The target is flavin reductase.

Target sequence: MIGRMVAPDELRGLMRHWPHGVSVLTVDFEGNRMGVTVSSLVSLSLDPPLVGVSIGKSASCYEILRRSGAWAVSLLGGDQGELAARFASGRPPIVHWDSVAVHEGQLAPLIDGAVGWIEATTRAEHDAGDHTFFIGDVVAIEHGHAKSALMYRESTYHRL

Starting minibinder sequence: HRSEEAREELKEWFAEQMEKRGEPFDEEDFEIVFNYAAEKFPGISDEEFMKKYKEMLLKSYGA

Modelled complex:
Amino acid sequence: MIGRMVAPDELRGLMRHWPHGVSVLTVDFEGNRMGVTVSSLVSLSLDPPLVGVSIGKSASCYEILRRSGAWAVSLLGGDQGELAARFASGRPPIVHWDSVAVHEGQLAPLIDGAVGWIEATTRAEHDAGDHTFFIGDVVAIEHGHAKSALMYRESTYHRL
Amino acid sequence: HRSEEAREELKEWFAEQMEKRGEPFDEEDFEIVFNYAAEKFPGISDEEFMKKYKEMLLKSYGA
Repeated sequence: MIGRMVAPDELRGLMRHWPHGVSVLTVDFEGNRMGVTVSSLVSLSLDPPLVGVSIGKSASCYEILRRSGAWAVSLLGGDQGELAARFASGRPPIVHWDSVAVHEGQLAPLIDGAVGWIEATTRAEHDAGDHTFFIGDVVAIEHGHAKSALMYRESTYHRL
Repeated sequence: HRSEEAREELKEWFAEQMEKRGEPFDEEDFEIVFNYAAEKFPGISDEEFMKKYKEMLLKSYGA
């Protein structure tokens, strides 16, 4: 049927088959430290250096992210699936950060054990339905030592 | 040490907060948050502790 809207569950069902890299977006704003697992990180431009990330408007970190305008992304290593599941949950932020090793970036905490880290300042926000797509100016990068990456497919985390 | 009554009241309240967020109650998560609050607010009454605990938990979700 031409013009029929696809149901949300139909889109989710198809996208479940697509492999996604896994990262945790972090913010630290006025003493509030929050993180959220994302599979939407995308490289947008090399010159200028831009990345994009889609964040749900109902995510706990959403308002802090918008107020901060500064954030980091930890590109998770293949052994970090449990951590990814934790930061994807609605469990308390105190629980999210429990026993998580970090080092301090210029803008936000960086989760240890990752493939690498990106720090960005928000260049633009674009409404994307139940999400906002954030475009970030990349102001810092750091390479990590993880030998494998984390992938999300079929609702499961996989080591690559 | 907190009284058993205060602990059970906080546990019930914590479970309500998790339900609102679509999460099942997890006793280990409750204990993590409880111990964090106990370290942060030593030497106050049970009644004050429960108030501080609830304020702390809600603020942690991005106040």

Every verdict on binding comes from a prediction, and the structures too are computed rather than measured.

## Variant 1: S60I/G62F

The binder's S60, in helix 3, rests against target P93 and I94, while its loop residue G62 grazes target M34 and I64. S60I/G62F is predicted to be a severely compromised binder relative to the parent, meaning the best design so far. It cannot be placed reliably on the target. The added bulk may crowd the interface, but either mutation could be responsible.

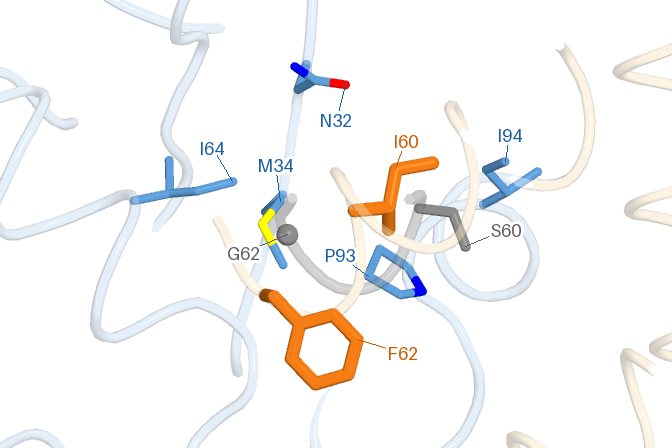
S60I/G62F, with old side chains in gray, new ones in orange, and target N32, M34, I64, P93 and I94 in blue. These views use one predicted model apiece and draw its polar contacts as dashes; the text follows the consensus of the predictions, so the two can differ.

## Variant 2: D29N

In binder helix 2, D29 forms a salt bridge with target R91 and touches target V95. Summary for D29N: a large predicted setback. N29 keeps the V95 contact but loses the salt bridge. Asparagine is close to aspartate in size and shape, so the missing negative charge is the likely cause.

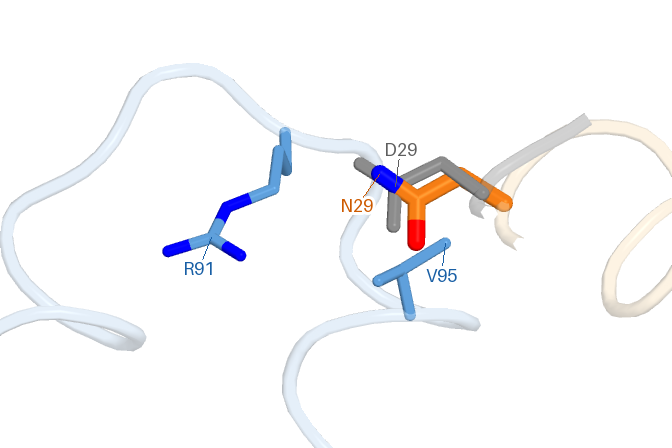
D29N beside target R91 and V95.

## Variant 3: D29I/Y61L

Binder D29, the partner of target R91, now changes along with Y61 in helix 3. This tyrosine lies against target R91, P92 and P93 and hydrogen-bonds to the backbone of target G90. Here's the takeaway for D29I/Y61L: predicted binding deteriorates sharply. No dependable complex emerges. Losing the charge could suffice, as D29N suggests, so the cost of Y61L is unknown.

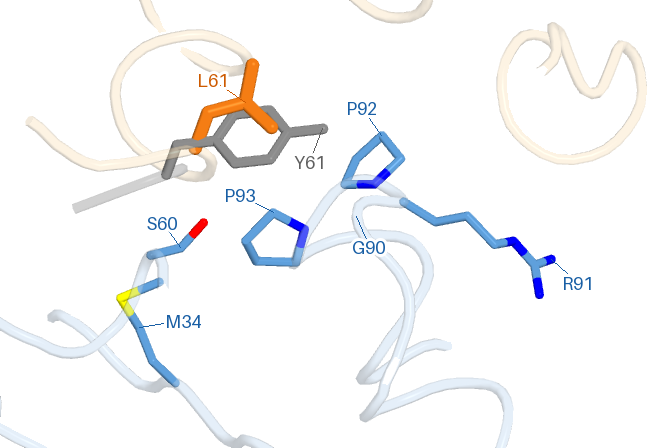
Y61L, overlaid on the parent's pose, with target G90, R91, P92 and P93.

## Variant 4: V33L

V33, in binder helix 2, sits against target P92 and I94. V33L behaves as a much poorer binder in the prediction, and its position on the target is uncertain. Leucine is also hydrophobic, but it is longer and branches farther from the backbone, which suggests that this spot is sensitive to shape.

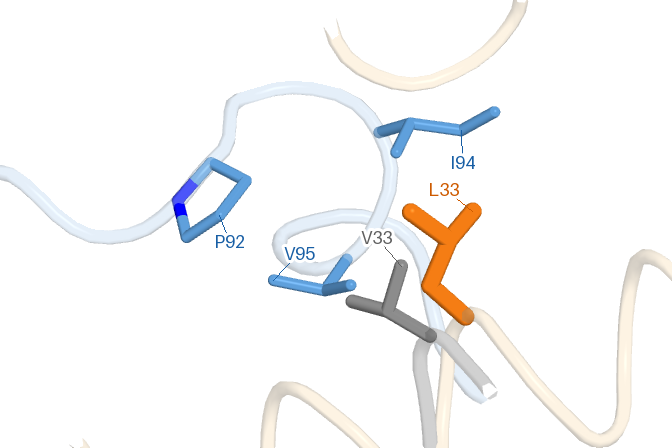
V33L near target P92, I94 and V95.

## Variant 5: R21S/Y61V

R21, in binder helix 1, only brushes target G90, whereas binder Y61 runs along target G90 to P93. Summary for R21S/Y61V: a predicted setback. S21 still brushes G90, but V61 makes no lasting contact. Binder F14 also loses target P92, and binder S60 loses target I94. Valine is probably too short to replace the ring, although R21S may contribute.

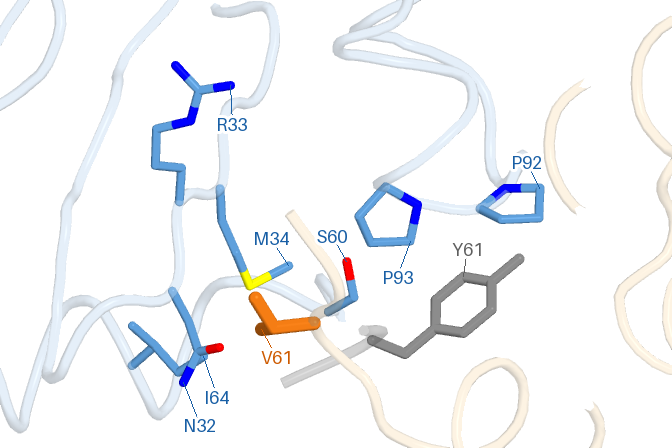
Y61V with target residues including M34, P92 and P93.

## Variant 6: L57F/S60Q

Both positions lie in binder helix 3, where L57 contacts target P92 and S60 contacts target P93 and I94. The takeaway for L57F/S60Q is that predicted binding improves, and this variant becomes the parent.

F57 stays on P92, and Q60 keeps both contacts while adding a hydrogen bond to the I94 backbone. Meanwhile, binder Y61 loses its hydrogen bond to target G90 and its packing with target R91 and P92. Aromatic rings often stack well on proline, so F57 could explain the gain, but this pair of mutations cannot tell us which one helps.

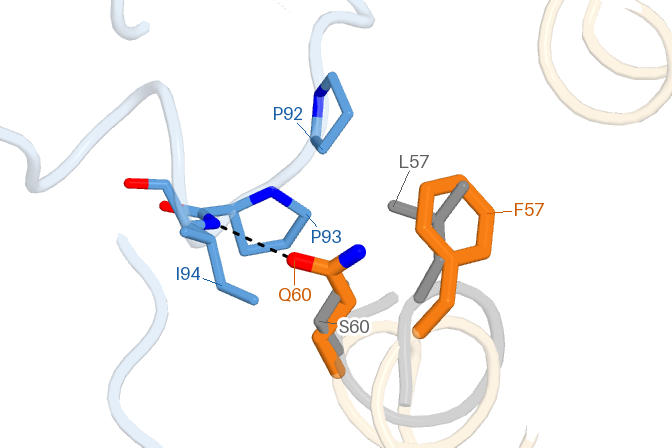
L57F/S60Q alongside target P92, P93 and I94.

## Variant 7: E23K/V33F

In the new parent, loop residue E23 touches target G90, and binder V33 still meets target P92 and I94. E23K/V33F is modelled as a badly compromised binder, with no reliable placement. A ring at position 33 may overfill the space, in line with V33L, though the charge reversal at position 23 could also matter.

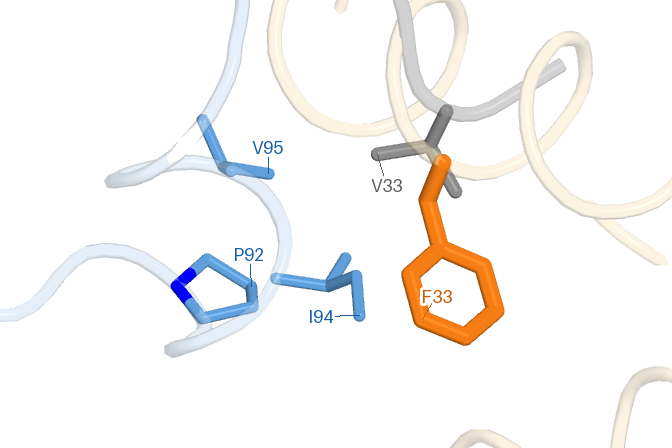
V33F near target P92, I94 and V95.

## Variant 8: V33L

The binder valine against target P92 and I94 again becomes leucine, this time with F57 and Q60 present. Summary for V33L: a large setback in predicted binding. Once more, no convincing complex results. The same outcome in two backgrounds strengthens the inference that the site needs valine's compact shape.

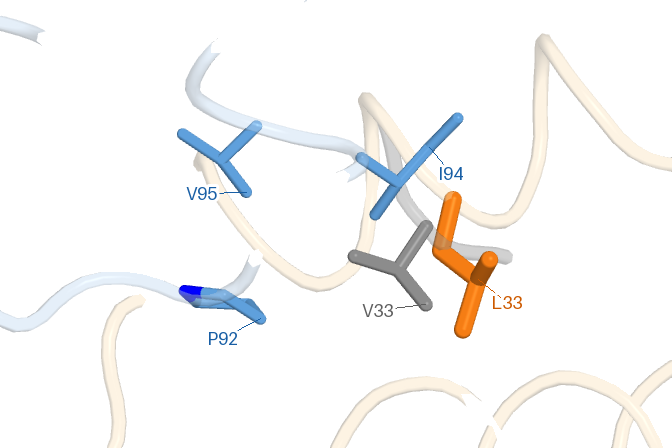
V33L with target P92, I94 and V95.

## Variant 9: I32F

I32, in binder helix 2, lies against target V95 and D98. Here's the takeaway for I32F: computed binding deteriorates greatly. F32 retains both contacts and also reaches target I94, so the contacts do not explain the loss. Touching more of the target need not mean fitting it better.

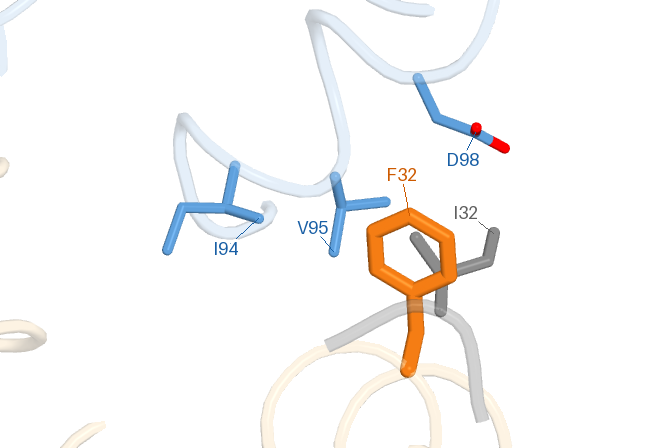
I32F beside target I94, V95 and D98.

## Variant 10: Q60S

Binder Q60 contacts target P93 and I94 and hydrogen-bonds to the I94 backbone. The mutation restores the original serine while keeping F57. Q60S is predicted to be an improved binder and becomes the parent.

S60 keeps only the packing with I94, but binder Y61 regains target P92. A small residue may let the neighboring tyrosine settle, outweighing the lost hydrogen bond. This design differs from the start by L57F alone, so the gain over the start can now be assigned to the phenylalanine.

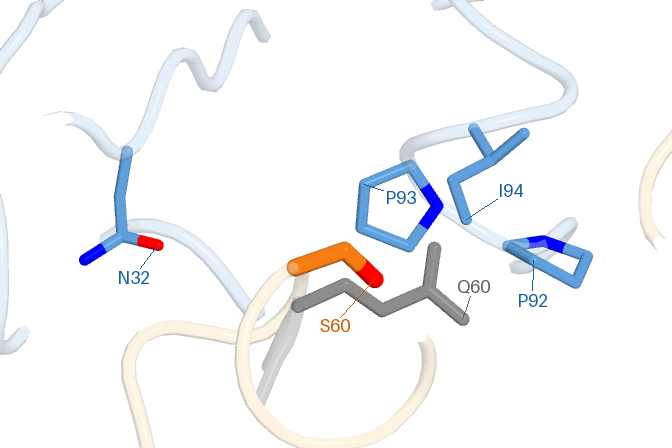
Q60S with target N32, P92, P93 and I94.

## Variant 11: D29E/Y61M

In this parent, D29 pairs with target R91 and touches target V95, while binder Y61 covers target P92 and P93. Summary for D29E/Y61M: a major predicted setback. The variant has no well-defined position on the target. Glutamate preserves the charge, but its extra length may misalign the salt bridge, and methionine lacks tyrosine's flat ring. The two effects cannot be separated here.

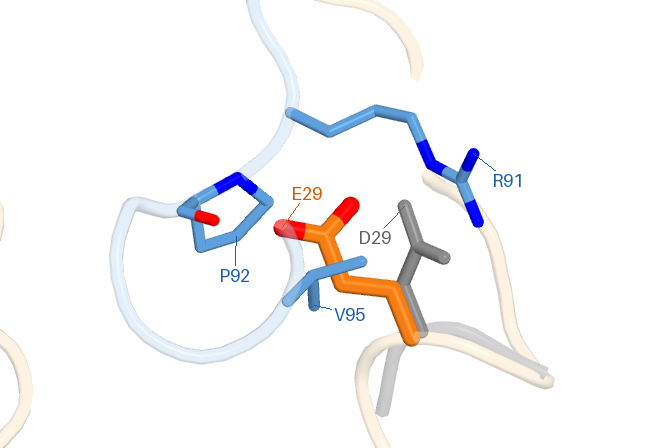
D29E, overlaid on the parent's pose, with target R91, P92 and V95.

## Variant 12: D29E/Y61V

The binder's partner for target R91 is lengthened again, and the tyrosine on target P92 and P93 now becomes valine. For D29E/Y61V, the takeaway is that predicted binding falls steeply. The placement is again unreliable. Keeping an acid at position 29 is not enough in these combinations, but both also remove Y61, so neither shows what glutamate does alone.

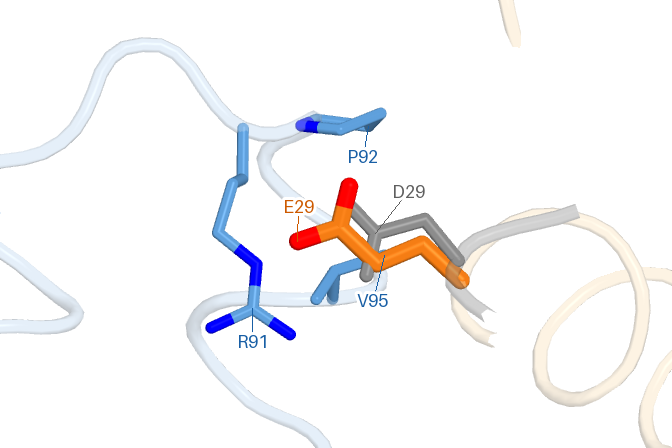
D29E from this variant, superimposed on the parent's pose, near target R91, P92 and V95.

## Variant 13: D29V

Here only binder D29 changes, at its contact with target R91 and V95. D29V behaves as a far weaker binder in the prediction, and no trustworthy complex is found. A hydrophobic side chain might suit V95, but it cannot pair with arginine. Together with D29N, this points to the salt bridge as the position's main contribution.

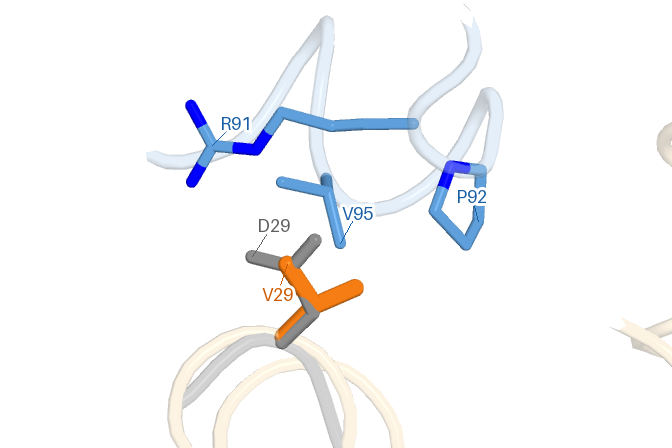
D29V, overlaid on the parent's pose, with target R91, P92 and V95.

## Variant 14: H1N

H1, at the binder's N terminus, has no persistent contact with the target. Summary for H1N: a neutral change in predicted binding, so the parent stays. N1 makes no stable contact either, which probably explains the tolerance.

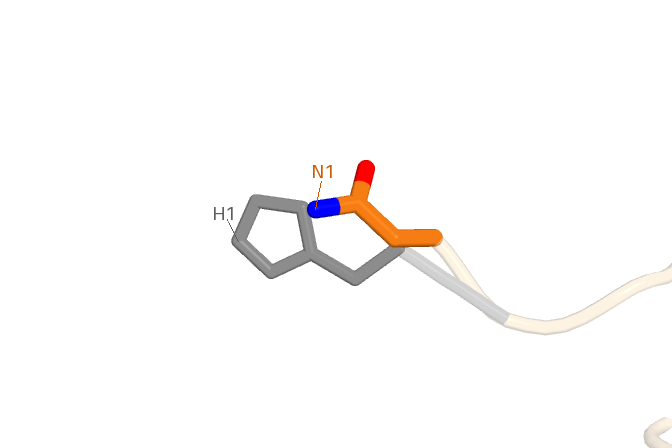
H1N, with no target residue close enough to draw.

## Variant 15: Y61I

Binder Y61, lying on target P92 and P93, is now mutated by itself. Here's the takeaway for Y61I: predicted binding deteriorates. I61 only skims target M34, P92 and P93, and a new hydrogen bond from binder R21 to the backbone of target G90 does not make up the difference. A short, branched side chain probably covers the two prolines less well than a broad ring.

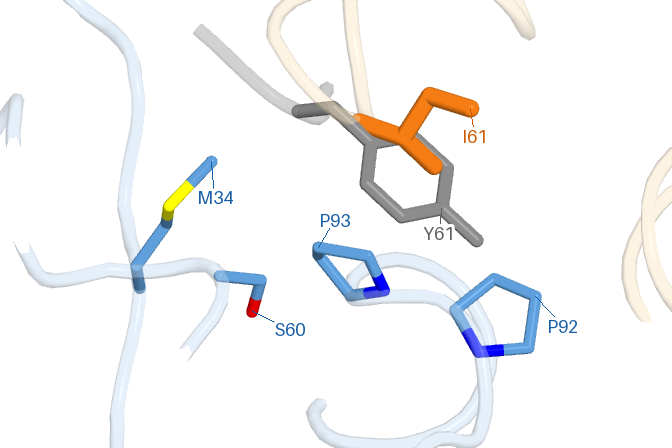
Y61I with the target's M34, S60, P92 and P93.

## Variant 16: E8Q/K54R

Neither E8, in binder helix 1, nor K54, in binder helix 3, engages the target consistently. E8Q/K54R is predicted to bind about as well as the parent and is not carried forward. Both new residues also stay off the interface, where such mild substitutions presumably matter little.

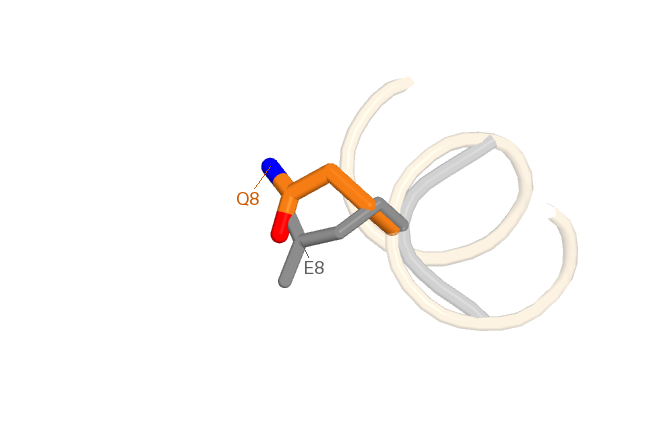
E8Q, with no target residue near enough to show.

## Variant 17: E39N

E39 belongs to binder helix 2 but, unlike D29 and V33, holds no steady contact with the target. Summary for E39N: a computed result that is about neutral, leaving the parent unchanged. N39 gains no contact. Compare D29N: the cost of removing a negative charge seems to depend on whether it has a partner.

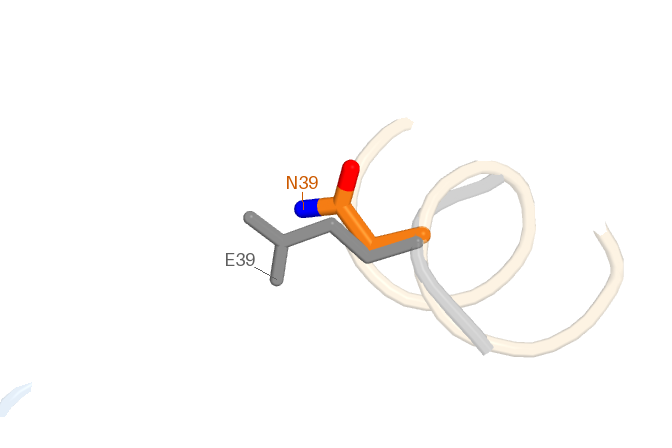
E39N, with no target residue within drawing range.

## Variant 18: K59E

K59, in binder helix 3, makes only glancing contact with target N32. The takeaway for K59E is that predicted binding weakens. E59 still grazes N32. Elsewhere, binder E23 gains a hydrogen bond to the backbone of target G90 and binder S60 picks up target P93, while binder D29 loses its packing against target R91.

These mixed shifts give no clear explanation. Repulsion from nearby target E30 is one possibility, since charges can interact without touching.

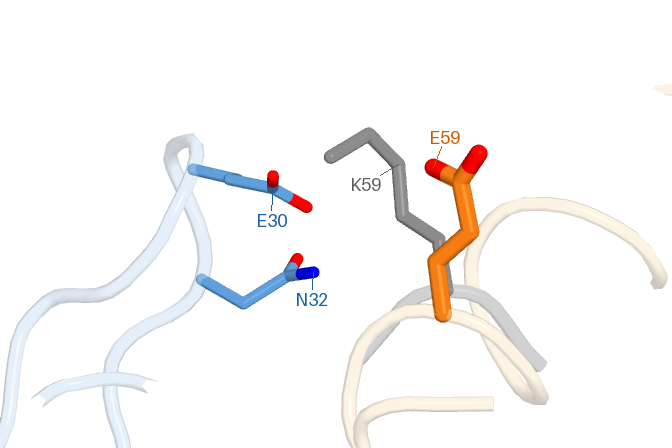
K59E near target E30 and N32.

## The best design

The best design is variant 10, which carries only L57F and is predicted to bind far better than the start, with a confidently modelled interface.

Final sequence: HRSEEAREELKEWFAEQMEKRGEPFDEEDFEIVFNYAAEKFPGISDEEFMKKYKEMFLKSYGA

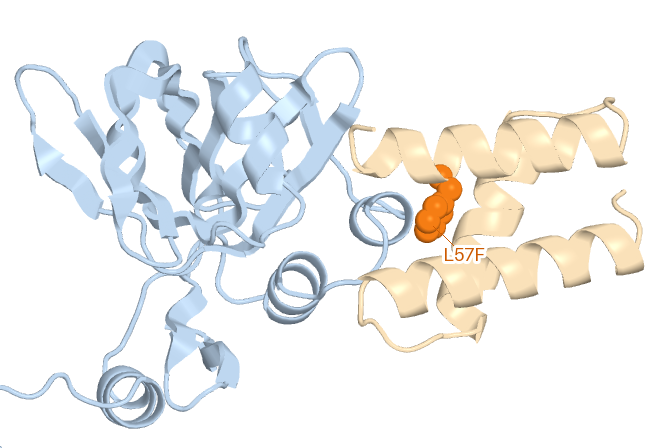
The final complex, with the target in pale blue, the binder in pale orange and the changed side chain, F57, as orange spheres.

## What this target wants

The predictions favor a closely fitted, largely hydrophobic surface around target P92, P93, I94 and V95. Binder F14, M18, F57 and Y61 gather on target P92, with Y61 extending to P93. Binder V33, Y36, M56 and S60 surround target I94, while binder I32 meets target V95 and D98, and binder E23 touches target G90. The roles of F14, M18, Y36 and M56 rest on modelled contacts alone, as none is mutated.

On the binder, aromatic rings are favored against the prolines: phenylalanine over leucine at 57, and tyrosine over isoleucine at 61. Aspartate is favored at 29, where it pairs with target R91. Position 33 does best with compact valine, 32 with isoleucine, and 60 with small serine, even though glutamine offers an extra hydrogen bond.

The predictions argue against removing the charge at binder position 29, adding bulk at 32, 33 or 60, giving up the ring at 61, or placing glutamate at 59. Positions 1, 8, 39 and 54, off the interface, tolerate the substitutions tried but offer no predicted gain.